# A nanobody against bacterial acylphosphatase

The starting design is a nanobody that lays its CDR2 along a strand of the target, a bacterial acylphosphatase, and also reaches a neighbouring helix. All structures and binding effects here are computational predictions, with no experimental measurements behind them.

Target sequence: MSRIMARVSGIVQGVGFRYFVIRKATAYGLRGYVRNCFDGDVEVEAEGDKLMLEQLIEDLGRGPICAKVKNVETEWFDDEKGYRTFTLET

Starting nanobody: QVQLQESGGGLVQAGGSLRLSCAASGNISSDDRMGWYRQAPGKEREFVAGIKQEFIKSYADSVKGRFTISRDNAKNTVYLQMNSLKPEDTAVYYCAVGENLFRPSGSEADYWGQGTQVTVSS

Numbering is sequential along each chain, not by an antibody scheme. The binder's F55, K57 and Y59 form backbone hydrogen bonds with the target's V72, T74 and W76. On the helix, the binder's R33 and K52 form salt bridges with target E58, while its F102 rests against target E54.

Every mutation is in the binder, and each variant is compared with the parent, the best design so far.

## CDR2 and its neighbours

The binder's K57 bonds to the backbone of target V72 and T74 and lies against E73. In CDR3, R103 touches target W76 and pairs with D78. What do K57→T and R103→M together do to binding? They are predicted to weaken it. No reliable pose emerges. Removing positive charges near an acidic surface may be the cause, though neither mutation can be singled out.

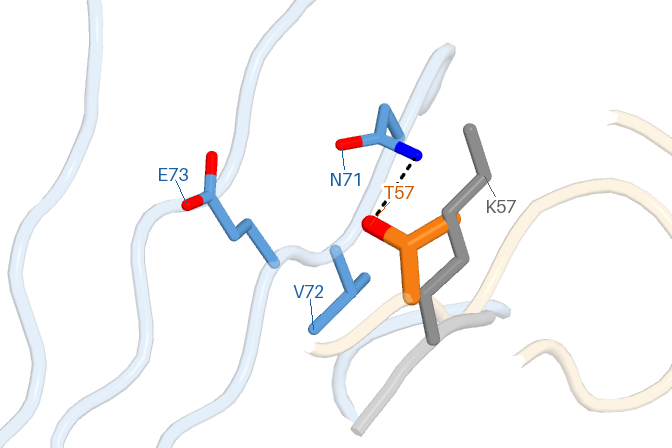
K57→T beside target N71, V72 and E73, with the old side chain gray, the new one orange and target residues blue. Here and below, any dashes link polar atoms that lie close in one sampled model; a bond that most other predictions lack is treated as absent in the text.

Y59 leans on target E73 and makes backbone bonds with T74 and W76. Say we engineer Y59→R into the binder: gain, loss or no real change? A predicted gain, and this variant becomes the parent. Arginine keeps the backbone bonds and adds a salt bridge to target E75. The binder's K57 now pairs with target E73, although it and S58 give up some hydrogen bonding. Better charge matching probably outweighs that cost.

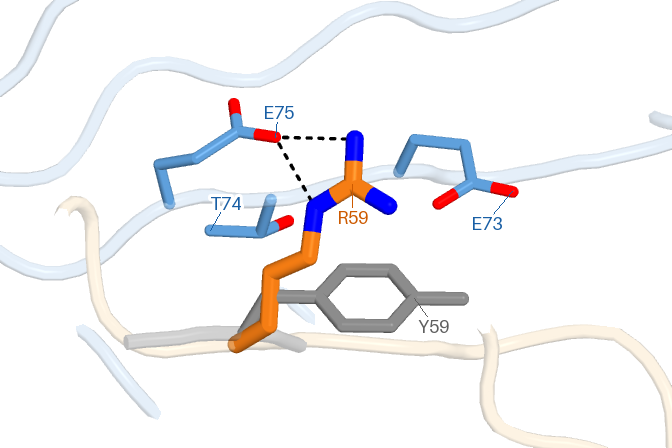
Y59→R beside target E73, T74 and E75.

K52 forms a salt bridge with target E58. Is K52→E tolerated? No, predicted affinity drops sharply. The binder finds no dependable placement, plausibly because an attraction has become a repulsion.

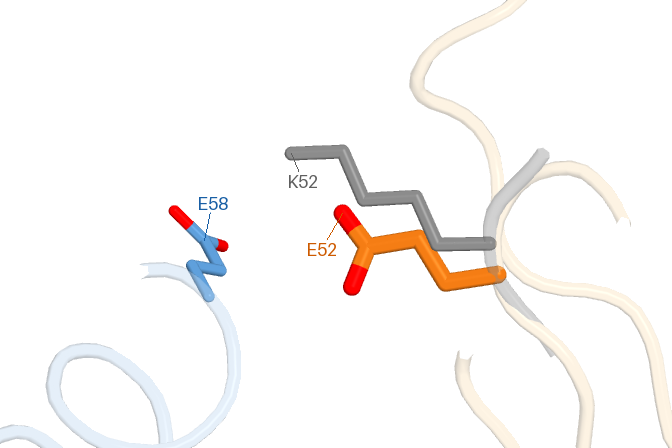
K52→E beside target E58.

R59 pairs with target E75, while L101 only grazes target E54. What do R59→E and L101→R do to binding? They weaken it greatly in the prediction, leaving the pose uncertain. Glutamate facing target E75 is a likely problem, but the new arginine could also contribute.

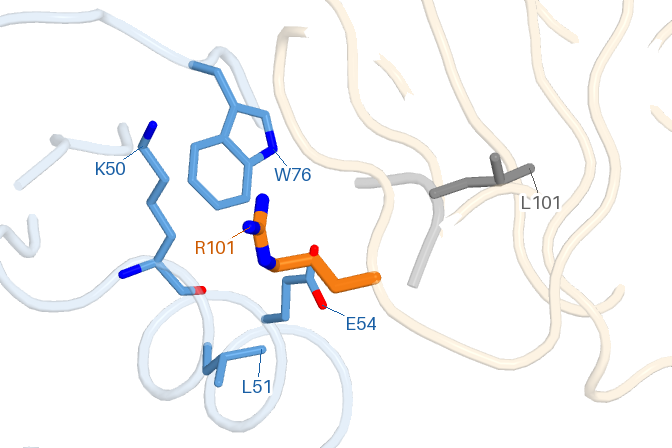
L101→R, overlaid on the parent's pose, near target K50, L51, E54 and W76.

Say we combine K52→Y and R59→T, replacing the partners of target E58 and E75. Gain, loss or neither? A large computed loss, with no trustworthy pose. Neither neutral side chain can form a salt bridge, so removing a favorable charge may be costly even without reversing it.

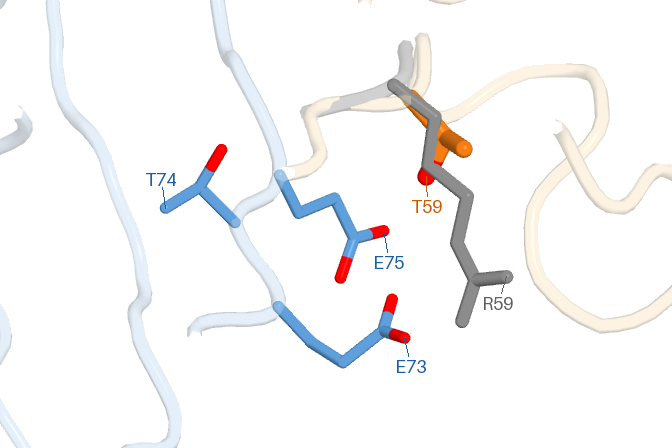
R59→T beside target E73, T74 and E75.

S58 sits against target T74. Is S58→E tolerated? No, modelled affinity falls steeply, and the complex is poorly defined. Glutamate may be too large for this spot, and it adds negative charge to an already acidic region.

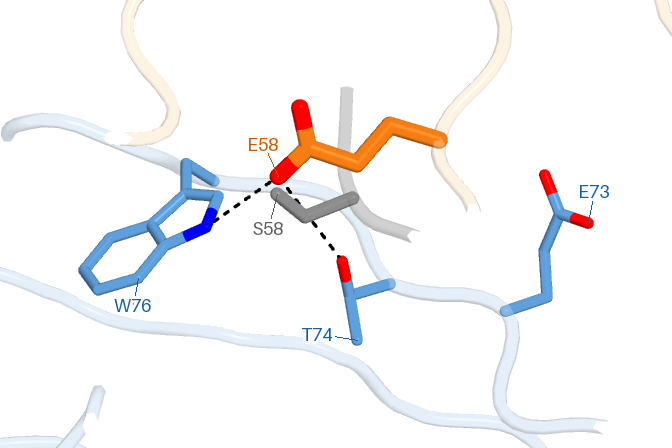
S58→E near target E73, T74 and W76.

K57 now combines its backbone bonds with a salt bridge to target E73. What does K57→D do to binding? It is predicted to weaken it severely. No convincing pose remains, probably because a short acidic side chain replaces a long basic one beside the target's glutamate.

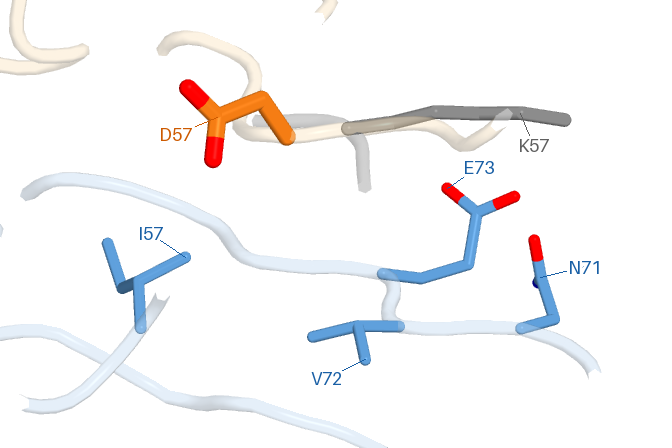
K57→D, overlaid on the parent's pose, near target I57, N71, V72 and E73.

In this parent, R103 touches target L51 and holds E54 through a salt bridge and a hydrogen bond. Say we pair R103→F with K57→L, at the lysine facing target E73. Which way does binding move? Far down, in the prediction, with no settled pose. Both mutations trade charge for hydrophobicity, and their effects cannot be separated.

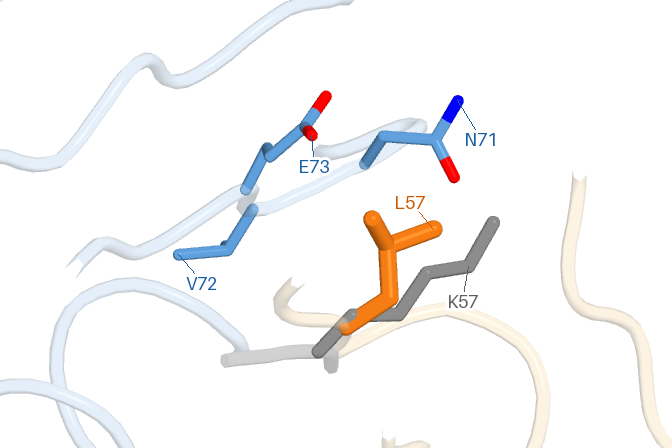
K57→L beside target N71, V72 and E73.

I56 rests on the target helix at G61. Is I56→Q tolerated? No, expected affinity is much lower, and the placement becomes unreliable. Glycine leaves the helix surface exposed, and a branched hydrophobic side chain probably covers it better than a flexible polar one.

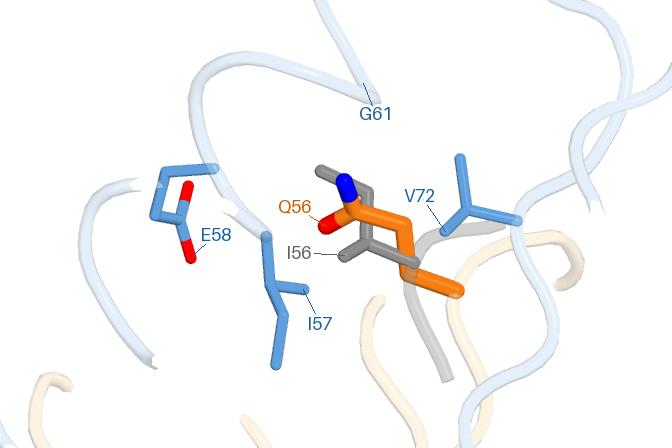
I56→Q near target I57, E58, G61 and V72.

## CDR3 and the target helix

F102 meets target E54 through a hydrogen bond involving the backbone. What does F102→N do to binding? It greatly weakens predicted binding, and no firm pose is found. That bond alone does not explain the result, but asparagine may be too short to cover the nearby surface.

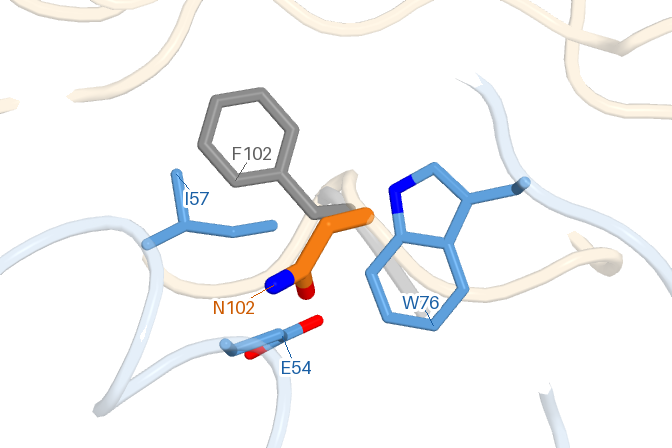
F102→N, overlaid on the parent's pose, near target E54, I57 and W76.

Say we introduce R59→N and F102→I, at the residues contacting target E75 and E54. Gain, loss or no real change? A predicted loss. N59 keeps the backbone bonds but lacks the salt bridge, and I102 makes no lasting contact. The binder's D61 settles against target E75, an acid beside an acid. Any of these changes could contribute.

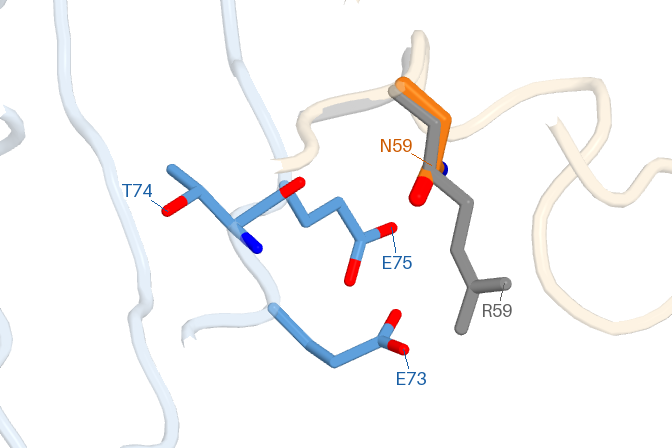
R59→N beside target E73, T74 and E75.

F102 and R103 both bond to target E54, and R103 also touches L51. Are F102→R and R103→L tolerated together? Yes, and predicted affinity improves greatly, making this the new parent. R102 takes over the contact with target L51 and E54, while L103 only brushes E54. The arginine may fit the helix better from its new position, but the credit belongs to the pair.

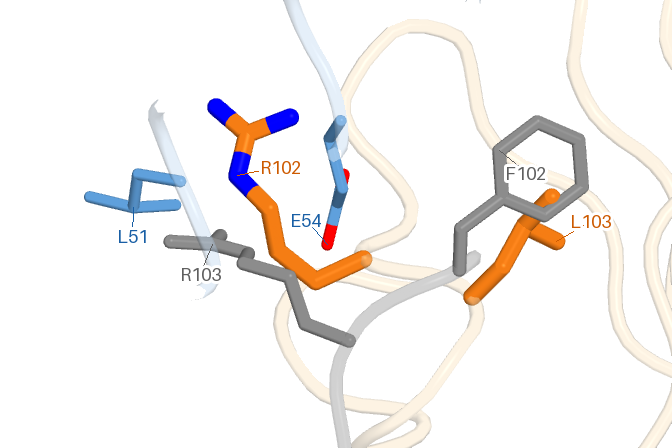
F102→R and R103→L near target L51 and E54, with the old binder overlaid on the new pose.

L101 has no consistent contact with the target. What does L101→T do to binding? The prediction is that it weakens it. Threonine makes no steady contact either, but the binder's P104 loses touch with target E54 and W76. Leucine may therefore help by shaping the loop.

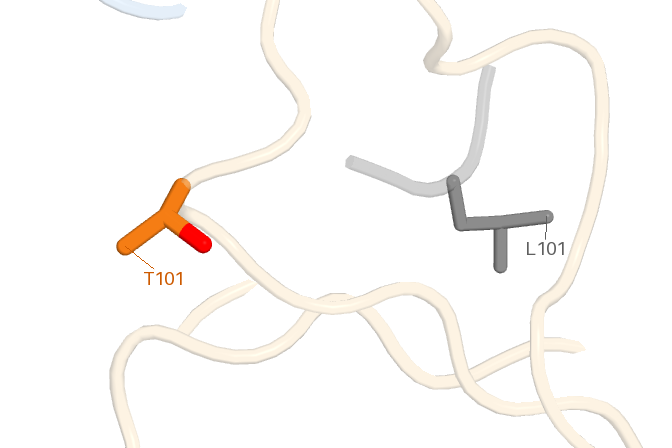
L101→T, with the old binder overlaid on the new pose and no target residue close enough to draw.

## Around CDR1 and the paired strands

In the current parent, S58 hydrogen-bonds to target W76. Say we engineer in S58→W: gain, loss or neither? A heavy predicted loss, without a credible pose. The bulky ring probably crowds the paired strands.

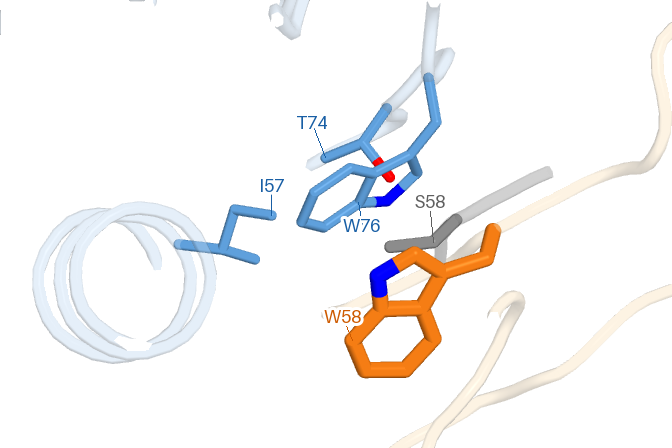
S58→W near target I57, T74 and W76.

Is S58→Y, which keeps a hydroxyl at this contact with target W76, tolerated? No, computed affinity again falls sharply and the pose is unresolved. Glutamate, tryptophan and tyrosine differ in chemistry but are all larger than serine, suggesting that space is the limit.

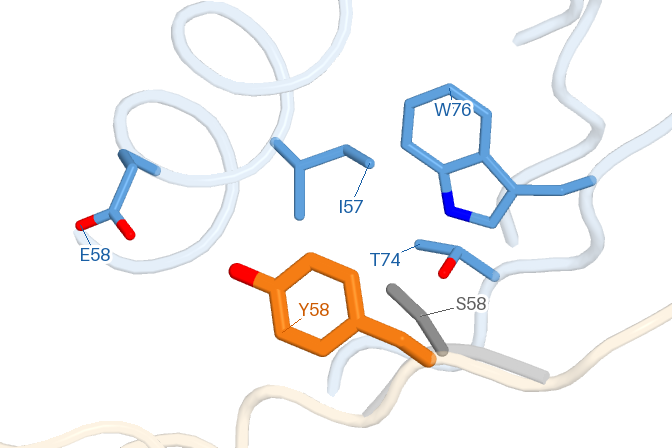
S58→Y near target I57, E58, T74 and W76.

D32, in CDR1, makes no steady contact with the target. What does D32→N do to binding? It strengthens predicted binding, and the mutation is carried forward. N32 also stays clear of the target, but the binder's R102 gains a salt bridge with target E54. Removing a negative charge may free that arginine or ease repulsion from the acidic target.

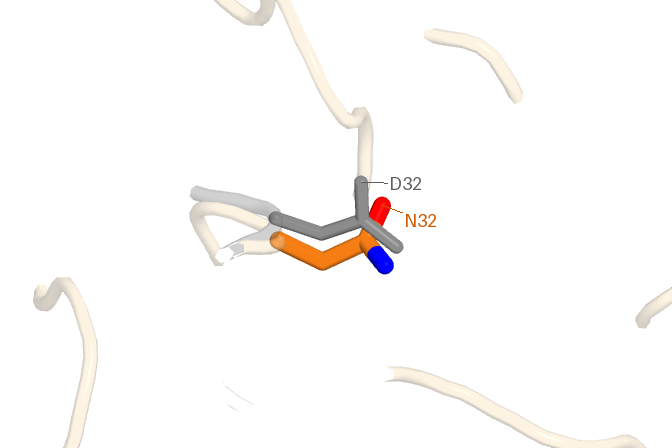
D32→N, with no target residue close enough to draw.

K57 retains its backbone bonds to target V72 and T74, while N100 has no regular contact. Say we make K57→T and N100→S. Does binding gain, lose or hold? It loses substantially in the prediction. T57 adds hydrogen bonds to target N71 and E73, and S100 skims target E54. However, the pose shifts, and the binder's F55 loses its packing against target V69, K70 and N71. The added bonds apparently fail to make up for this.

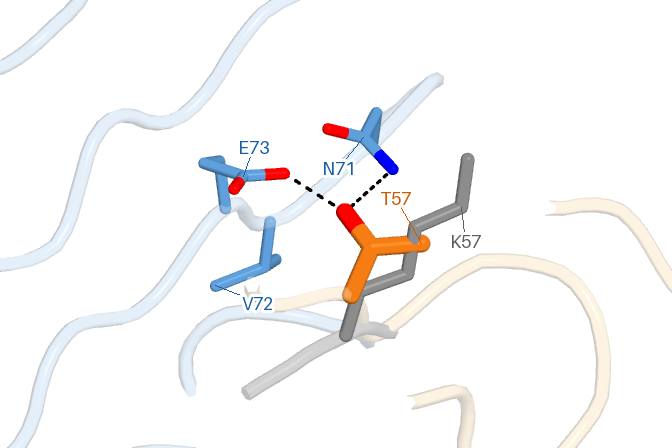
K57→T beside target N71, V72 and E73.

F55 spreads across target G61, V69, K70 and N71 and bonds to the backbone of V72. Is F55→I tolerated together with K57→T on the same strand? No, predicted affinity is far lower. Both positions keep their backbone bonds, and T57 adds a hydrogen bond to target V72, but I55 packs only against target K70. Lost aromatic coverage is a plausible cause, although every variant replacing K57 also fares worse.

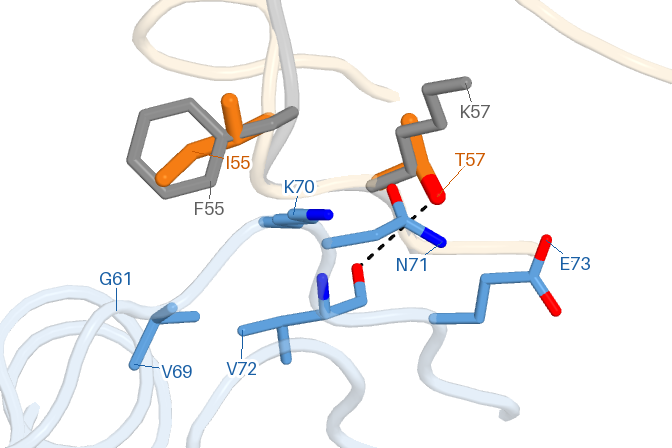
F55→I and K57→T near target G61, V69, K70, N71, V72 and E73.

## What this target wants

The best design overall carries D32→N, Y59→R, F102→R and R103→L. It is predicted to bind far better than the start, with a confidently modelled interface.

Final nanobody: QVQLQESGGGLVQAGGSLRLSCAASGNISSDNRMGWYRQAPGKEREFVAGIKQEFIKSRADSVKGRFTISRDNAKNTVYLQMNSLKPEDTAVYYCAVGENLRLPSGSEADYWGQGTQVTVSS

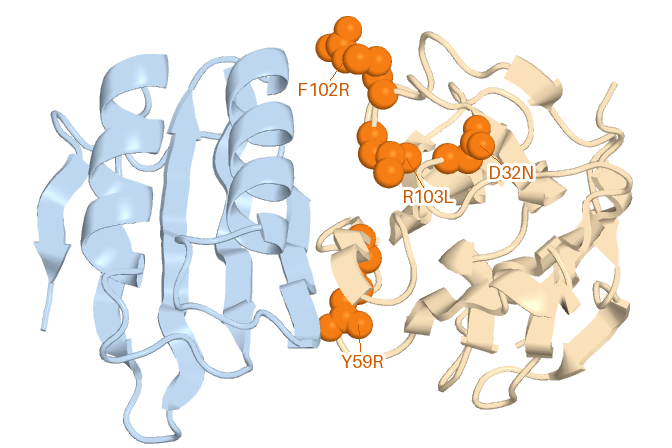
The final complex, with the target pale blue, the binder pale orange and side chains that differ from the start as orange spheres.

The predictions favor a CDR2 that pairs with the target backbone at V72, T74 and W76, supported by long, positive side chains. The binder's R33 and K52 meet target E58, R59 meets E75, and R102 meets E54. Lysine remains the preferred residue at binder position 57.

Between these charges, the predictions favor hydrophobic cover: F55 and I56 around target G61, and F47 and P104 against target W76. Binder position 58 appears to need a small side chain such as serine. Nearby, the favored binder residues are a neutral N32, L101, and L103 in combination with R102.

The changes to avoid, by these predictions, are new acidic residues in CDR2, bulk at position 58, and polar replacements for I56 or L101. Extra hydrogen bonds appear to be a poor trade when packing is lost with them.